The surface this nanobody covers runs along the exposed face of a helix, through the loop that follows and onto a short strand, with small nonpolar patches set among charged side chains. It belongs to a SixA phosphatase family protein from Parolsenella catena, and the sequence may be one domain of that protein.

Target: MARTLILVRHGKAQKPQLGLADADRALVPGAAEALAATYRTAFALLRGMESAELWVSPALRARQTAAQVSRALVGNGVKIGADRELPCLLEQDVDAFHKLIEQSAEDTCIVAVGHIPFMEDELVDLTG

Starting nanobody: EVQLVESGGGLVQAGGSLRLSCVASGITISNNFLAWYRQPPGNERDWVATIIDGSLHYADSVKGRFTVSRDNAKNTLYLQMNSLEPEDTATYYCWDFTKVIWGQGTLVTVSS

A model of the two together, with the target as the first chain:
């Protein structure tokens, strides 16, 4: 049995601005609603799973994106088994992320919400 | 202005109980995008529980001891904490998925 890992890039967010901390950049208006529609369909592939763990970057835009993921999981009958805020997803610490995956149960479904380029690099590393 | 204000924390002996409240203003606590998190002293914020569309979800460390509920008439989310352990010591925060910042929280200290 193998772990299921789903990598989710955060939705469209405010551009960097003077006086706005990067971690406080939020999704732009309408982005959350657009994600809700898309995610309901996309996460249908997980129907039949008992639960999933959310692994979320501490950035506001990632937390807002993860809220829509959570709604889509529950709407498809998947229970939230854990909701973990992980600095490694913001800091793009690939080694820390891989270590956490190795520590998880072998049949765990993990939905990780993070950032480019980490998400693109991880896709290459983990989808092989 | 949107605010979530946590209250009900305090000092309690191990094995005791507390009920935390989270009162919302500027928004209606609607339909179940509500969560509790906690931050132990000097540590990262940990997930405690989530209500999503009527479904209740709890961290393993609190299952069977903590219960989330809400009172829509009072625009209030509750966390009933029973069988408290020293490891439950933390500042507790509520989150409505429409909230953009964390509030001040309410401190729970569990002494042995």
């Amino acid at each position: 049995m193998a772990r299921t890992l789903i990598l989710v890039r955060h939705g469209k967010a405010q551009k960097p601005q003077l006086g706005l901390a990067d971690a406080d950049r939020a999704l732009v208006p309408g982005a959350a609603e657009a994600l809700a529609a898309t995610y309901r369909t996309a996460f249908a592939l997980l129907r039949g799973m008992e639960s999933a763990e959310l692994w979320v970057s501490p950035a506001l835009r990632a937390r807002q994106t993860a809220a829509q993921v959570s709604r889509a999981l529950v709407g498809n009958g998947v229970k939230i088994g854990a909701d973990r805020e992980l600095p490694c997803l913001l800091e793009q610490d690939v080694d820390a992320f891989h270590k956490l995956i190795e520590q998880s149960a072998e049949d765990t479904c993990i939905v990780a919400v993070g950032h480019i380029p980490f998400m693109e690099d991880e896709l290459v590393d983990l989808t092989g | 202005e949107v605010q979530l204000v946590e209250s009900g924390g305090g000092l309690v002996q191990a094995g005791g109980s507390l009920r935390l409240s989270c009162v919302a203003s500027g928004i209606t606590i609607s339909n179940n995008f509500l969560a509790w998190y906690r931050q132990p002293p000097g540590n990262e914020r940990d997930w405690v529980a989530t209500i999503i569309d009527g479904s209740l979800h709890y961290a393993d460390s609190v299952k069977g001891r903590f219960t989330v509920s809400r009172d829509n008439a009072k625009n209030t989310l509750y966390l009933q904490m029973n069988s408290l352990e020293p490891e439950d010591t933390a500042t507790y925060y509520c989150w409505d998925f429409t909230k953009v910042i964390w509030g001040q929280g309410t401190l729970v200290t569990v002494s042995s």

The structures are computed, as is every gain, loss or tie described here, and nothing has been measured. Residues are numbered sequentially along each chain, without an antibody numbering scheme. Changes are always in the binder, and the residues they contact are the target's. Each step is compared with the reference, the best design so far. Initially that is the starting nanobody, which has no reliable placement on the target.

The first step combines S55I in CDR2 with F97I in CDR3, neither of which has starting contacts we can trust. The modelled interaction gets weaker. The variant also lacks a reliable pose, so there is no structural explanation to offer.

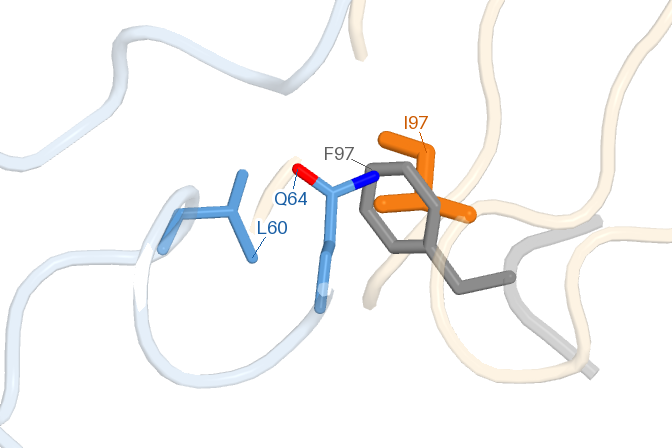
F97I near target L60 and Q64, with the old binder laid onto the new pose; close-ups show the old side chain in gray, the new one in orange and target residues in blue. Throughout, dashed lines are the polar contacts of just the one model drawn; the text goes by what most predictions agree on, which may be fewer bonds.

Next come N31D in CDR1 and T98D in CDR3, again at positions with no known partners. Predicted affinity increases, and this design becomes the reference. It has a credible pose, in which D98 forms a salt bridge with R71 on the target helix while D31 makes no lasting contact. Pairing a carboxylate with that arginine plausibly helps locate the binder, though the two changes are not tested separately.

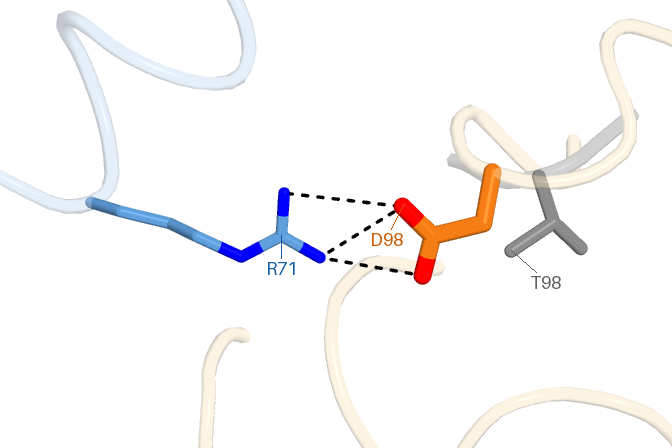
T98D with target R71.

I52L and H57Y are then tried together in CDR2. I52 lies against the target's S70 and V74, while H57 rests on K79 and I80 in the loop and hydrogen-bonds to the I80 backbone. The variant is predicted to bind much more weakly. Its placement becomes uncertain, and with both the helix and loop contacts altered, neither change can be singled out.

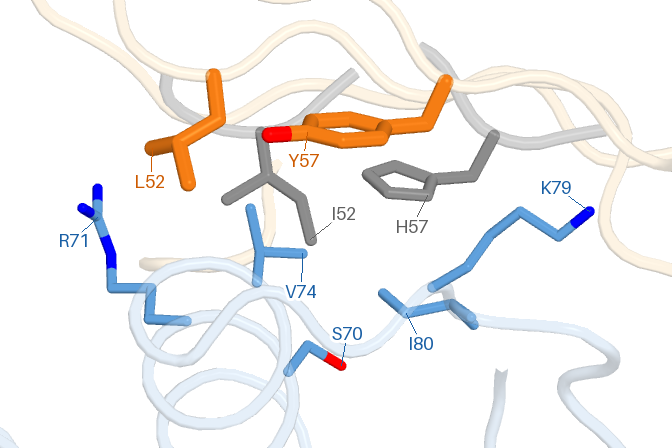
I52L and H57Y with target S70, R71, V74, K79 and I80.

H57Q alone replaces the ring that meets K79 and I80 with a flexible amide. Predicted affinity decreases, and no dependable pose remains. Glutamine can still donate a hydrogen bond, so the loss may have more to do with giving up a flat, rigid surface against the loop.

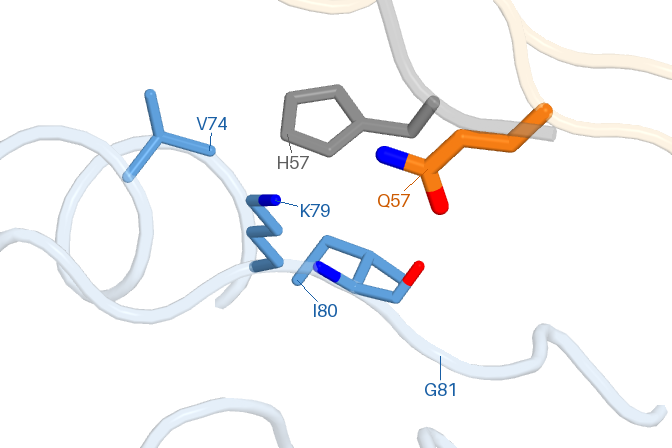
H57Q with target V74, K79, I80 and G81.

Another step pairs H57Y, at the same loop contact, with F97Y, where the phenylalanine sits on A67 of the target helix. The modelled interaction weakens. Both positions stay aromatic, but the complex is too poorly defined to show what either tyrosine does.

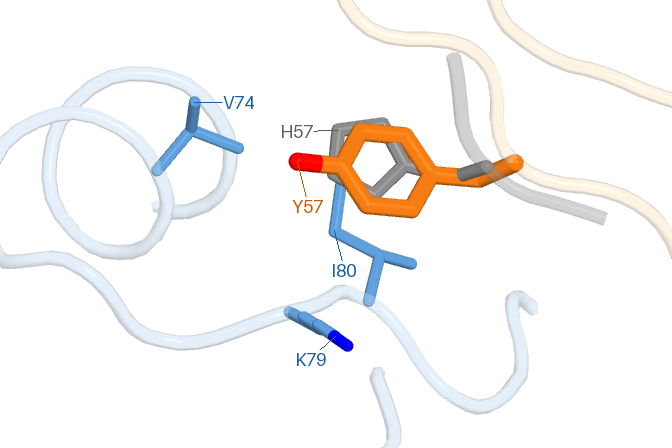
H57Y with target V74, K79 and I80.

F33W enlarges a CDR1 ring that lies across the target's A67, S70 and R71. Predicted affinity falls sharply, and the pose is no longer secure. Since this is a single change, the cost belongs to the tryptophan. The space against the helix probably suits a phenyl ring and does not readily take an indole.

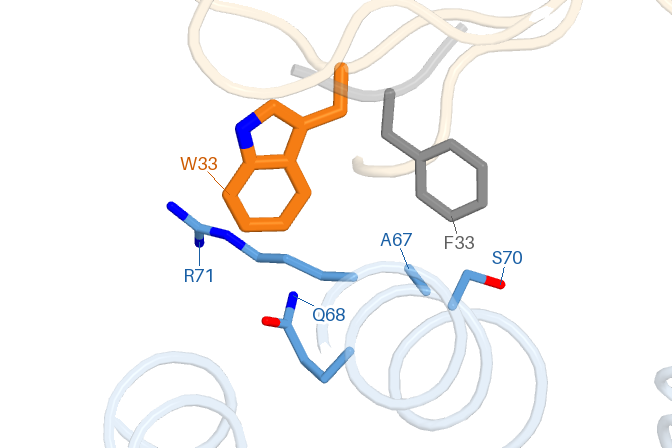
F33W with target A67, Q68, S70 and R71.

H57N comes with V100I, altering the histidine on the target loop and a CDR3 valine that contacts L60 and Q64 at the start of the helix. This design is expected to bind far more weakly, and it cannot be placed with any assurance. Like glutamine, asparagine removes the ring at 57, but the isoleucine's share in the result is unknown.

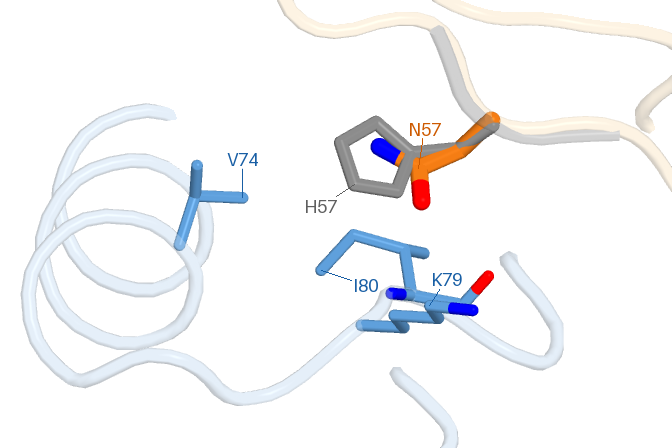
H57N with target V74, K79 and I80, the variant laid onto the earlier design's pose.

F97W puts a larger aromatic in place of the phenylalanine on A67. The modelled interaction gets much weaker, with no trustworthy pose. Crowding against the helix is a reasonable guess, since this part of CDR3 already lies close to it.

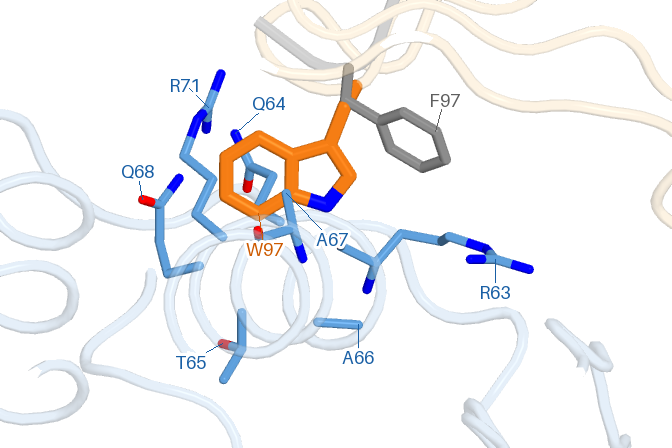
F97W with the target helix from R63 to Q68 and R71, the variant laid onto the earlier design's pose.

Now F97Y is combined with N32A. The phenylalanine touches A67, and N32 in CDR1 has no consistent partner. The pair is predicted to bind more tightly, and both changes enter the reference. Y97 lies against D83 on the target strand and hydrogen-bonds to it, A32 stays out of contact, and the binder's Y37 loses a hydrogen bond to target R63. A hydroxyl reaching a carboxylate is an attractive explanation. However, F97Y did not help alongside H57Y, and the alanine could matter through the shape of CDR1.

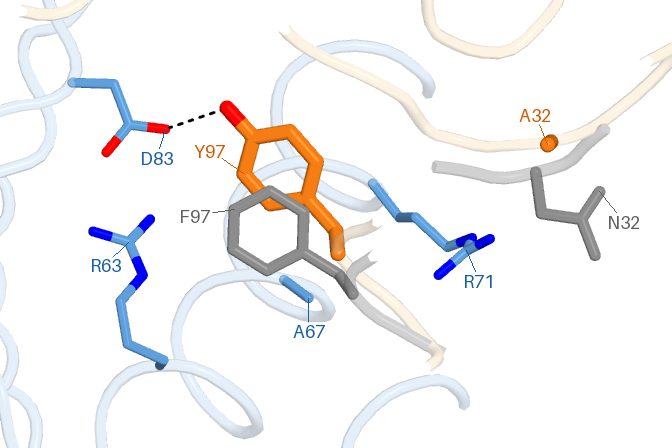
F97Y and N32A with target R63, A67, R71 and D83.

S55P and V100I follow. S55 only grazes V74, and V100 now rests on L60. There is a large drop in predicted affinity, and the pose becomes unreliable. Proline restricts the backbone and could distort the CDR2 turn, though this step cannot separate that from any effect of the isoleucine.

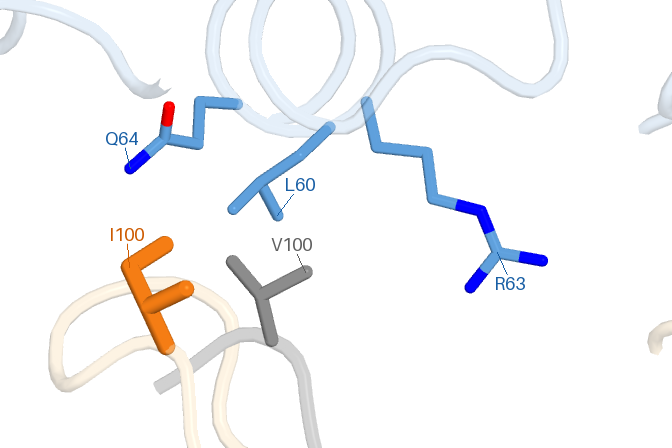
V100I with target L60, R63 and Q64.

I52L is tried by itself, at a point where the isoleucine contacts R71 and V74. The modelled interaction gets stronger, and L52 joins the reference. Leucine touches the same residues, so the list of partners does not explain the gain. Moving the branch away from the backbone may give a better fit against the valine and the aliphatic part of the arginine. The earlier loss with I52L evidently depended on its companion change or the surrounding sequence.

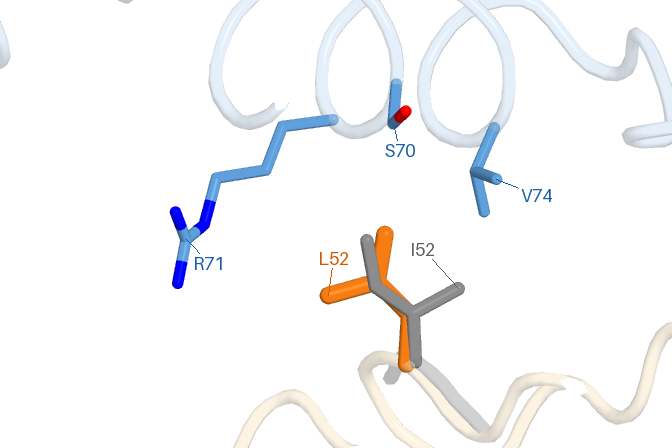
I52L with target S70, R71 and V74.

The reverse change, L52I, is paired with H57N. L52 sits on R71 and V74, and H57 still has its K79 and I80 contacts and its backbone hydrogen bond. Predicted affinity goes down. I52 keeps the same partners, while N57 holds on to I80 and the hydrogen bond but loses K79. The binder's L56 gains a backbone hydrogen bond to K79, which is not enough to compensate. Undoing the leucine and covering less of the loop probably both cost something.

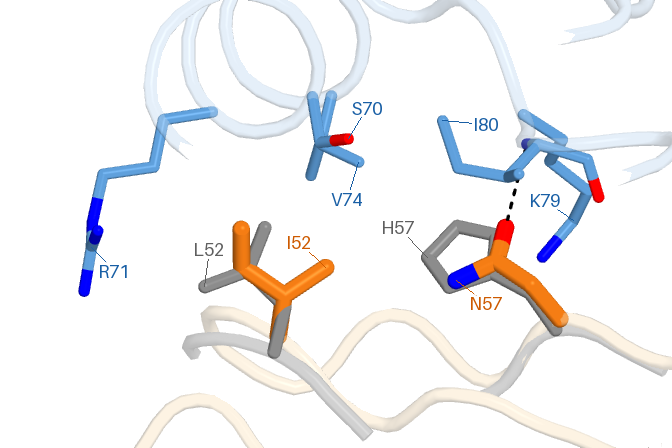
L52I and H57N with target S70, R71, V74, K79 and I80.

F33V and Y97H shrink two aromatics, the phenylalanine spanning A67, S70 and R71 and the tyrosine bonded to D83. The result is predicted to bind much more weakly. H97 still hydrogen-bonds to D83 and also touches A67, and the binder's V100 picks up R63, but V33 merely brushes R71. Lost coverage of the helix at 33 looks the likelier cause, although the histidine may contribute.

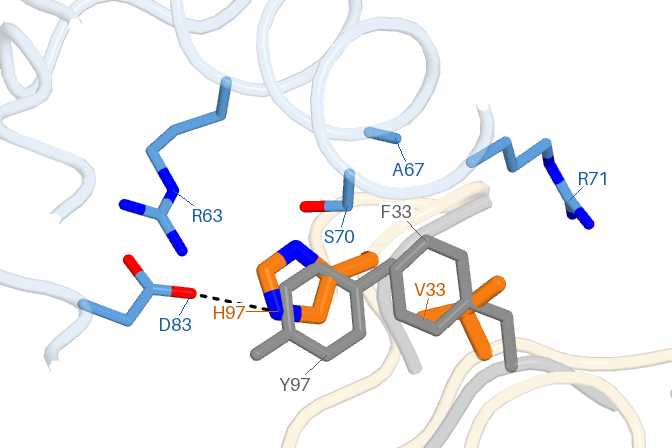
Y97H and F33V with target R63, A67, S70, R71 and D83.

The next step makes three changes, L56I, H57Y and V100I. L56 has no stable contact, H57 meets K79 and I80 and bonds to the I80 backbone, and V100 touches L60. Predicted affinity rises, and all three are carried into the reference. Y57 gives up the hydrogen bond but spreads across V74, K79 and I80, I100 reaches both L60 and Q64, and I56 stays out of contact. Elsewhere, the binder's Y37 bonds to the D83 backbone and its E44 meets P87. Broader packing may account for the gain, but no single change can claim it. H57Y and V100I both appeared in losing combinations, so their value seems to depend on context.

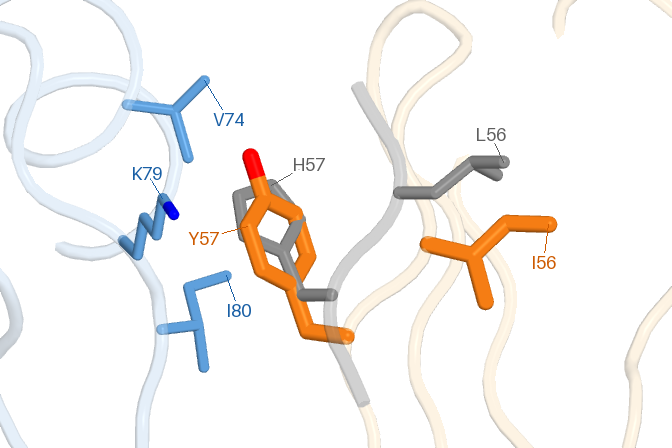
H57Y and L56I with target V74, K79 and I80.

D53F and Y58I alter CDR2 residues at the rim, where D53 has only a glancing contact with V74 and Y58 with G81. The modelled interaction becomes far weaker, and the binder has no convincing placement. Such light contacts do not explain so large a loss. These residues may instead support the conformation of CDR2.

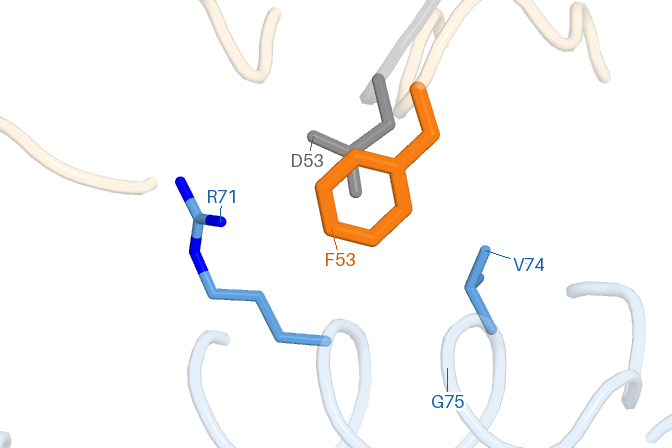
D53F with target R71, V74 and G75.

L52F, Y58R and D98Y together replace the leucine on R71 and V74, the tyrosine skimming G81 and the aspartate paired with R71. Predicted affinity decreases steeply. The binder adopts a different pose, with F52 on the target's P29, Y98 on L60 and R58 without a regular partner. Removing the salt bridge while adding bulk beside the same arginine plausibly undoes the original arrangement.

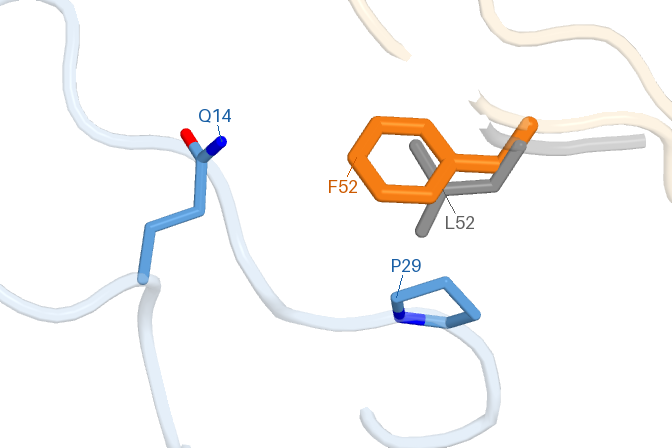
L52F with target Q14 and P29, the old binder laid onto the new pose.

L52K and I100D introduce charges in place of the leucine on R71 and V74 and the isoleucine on L60 and Q64. The variant is expected to bind much more weakly, and its pose is undetermined. In the reference arrangement, lysine would sit beside a like charge and aspartate against a leucine, and either could be unfavorable.

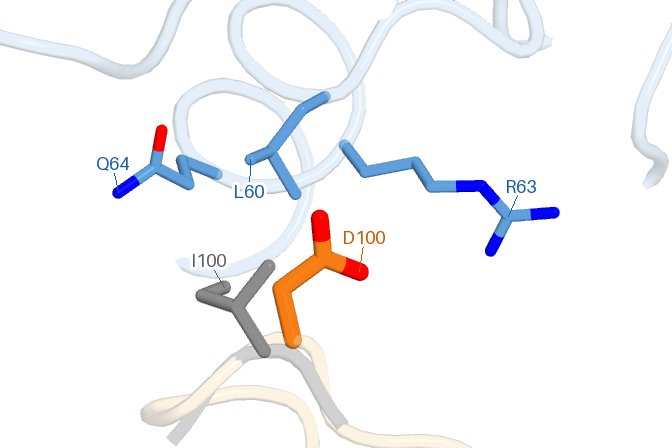
I100D with target L60, R63 and Q64, the variant laid onto the earlier design's pose.

With F33Q and Y57L, the changes fall on the ring over A67, S70 and R71 and the ring over V74, K79 and I80. The modelled interaction weakens greatly, leaving no well-defined complex. Neither replacement offers a broad, flat face, which fits the other losses on removing a ring at these positions, though their shares cannot be separated.

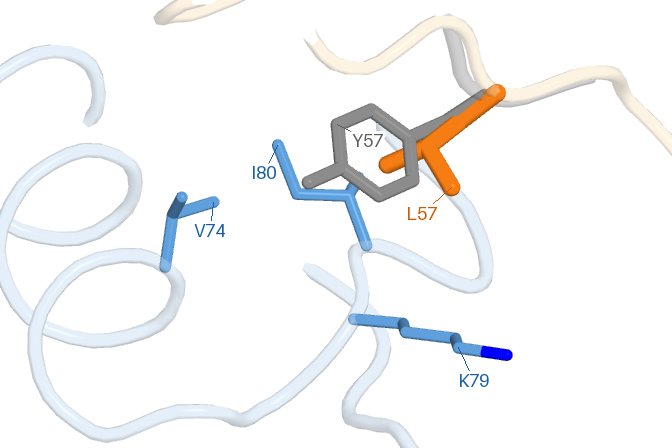
Y57L with target V74, K79 and I80, the variant laid onto the earlier design's pose.

D98L and I100L replace the aspartate bridged to R71 and the isoleucine on L60 and Q64. Predicted affinity is far lower, and no firm pose emerges. Leucine cannot pair with the arginine's charge, making D98L the more obvious suspect, but the altered branching at 100 may also matter.

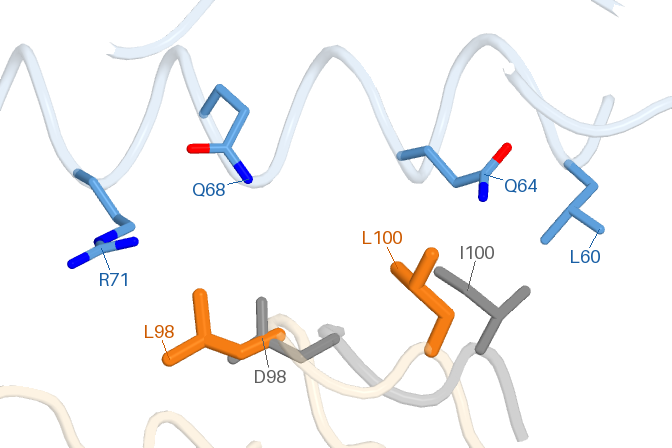
I100L and D98L with target L60, Q64, Q68 and R71.

The best design overall is the reference established by L56I, H57Y and V100I, which also carries N31D, N32A, I52L, F97Y and T98D. It has a confidently modelled interface and is predicted to bind far more tightly than the starting nanobody.

Final nanobody: EVQLVESGGGLVQAGGSLRLSCVASGITISDAFLAWYRQPPGNERDWVATILDGSIYYADSVKGRFTVSRDNAKNTLYLQMNSLEPEDTATYYCWDYDKIIWGQGTLVTVSS

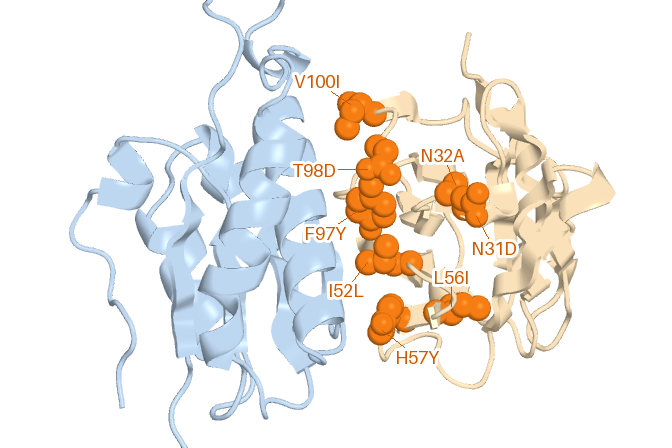
The whole final complex, with the target in pale blue, the binder in pale orange and the side chains that differ from the start as orange spheres.

For this target, the predictions favor a binder that covers the helix with well-fitted aromatic and aliphatic side chains, supported by polar contacts to R71 and D83. On the binder, that means a phenylalanine at 33 across A67, S70 and R71, a leucine at 52 against R71 and V74, and an aspartate at 98 to pair with R71. Position 97 is best served by a tyrosine that can rest on A67 and bond to D83. Position 57 appears to need a ring against the target loop, and position 100 a beta-branched nonpolar residue against L60 and Q64. Tyrosine and isoleucine fill these two roles in the best design, though they help only in one of the combinations tried.

The rest of the modelled interface comes from binder residues that are never varied. W47 lies along the target from I80 to D83, Y37 hydrogen-bonds to D83, E44 touches P87, and W95 and W102 flank R63. The binder's R45 also sits near R63, a possible repulsion that remains untested.

The predictions argue most directly against tryptophan at 33 or 97 and glutamine at 57. From steps with several changes, they also suggest avoiding small or polar residues at 33, charges at 52 and 100, loss of the acid at 98, and proline or other remodelling around the CDR2 turn.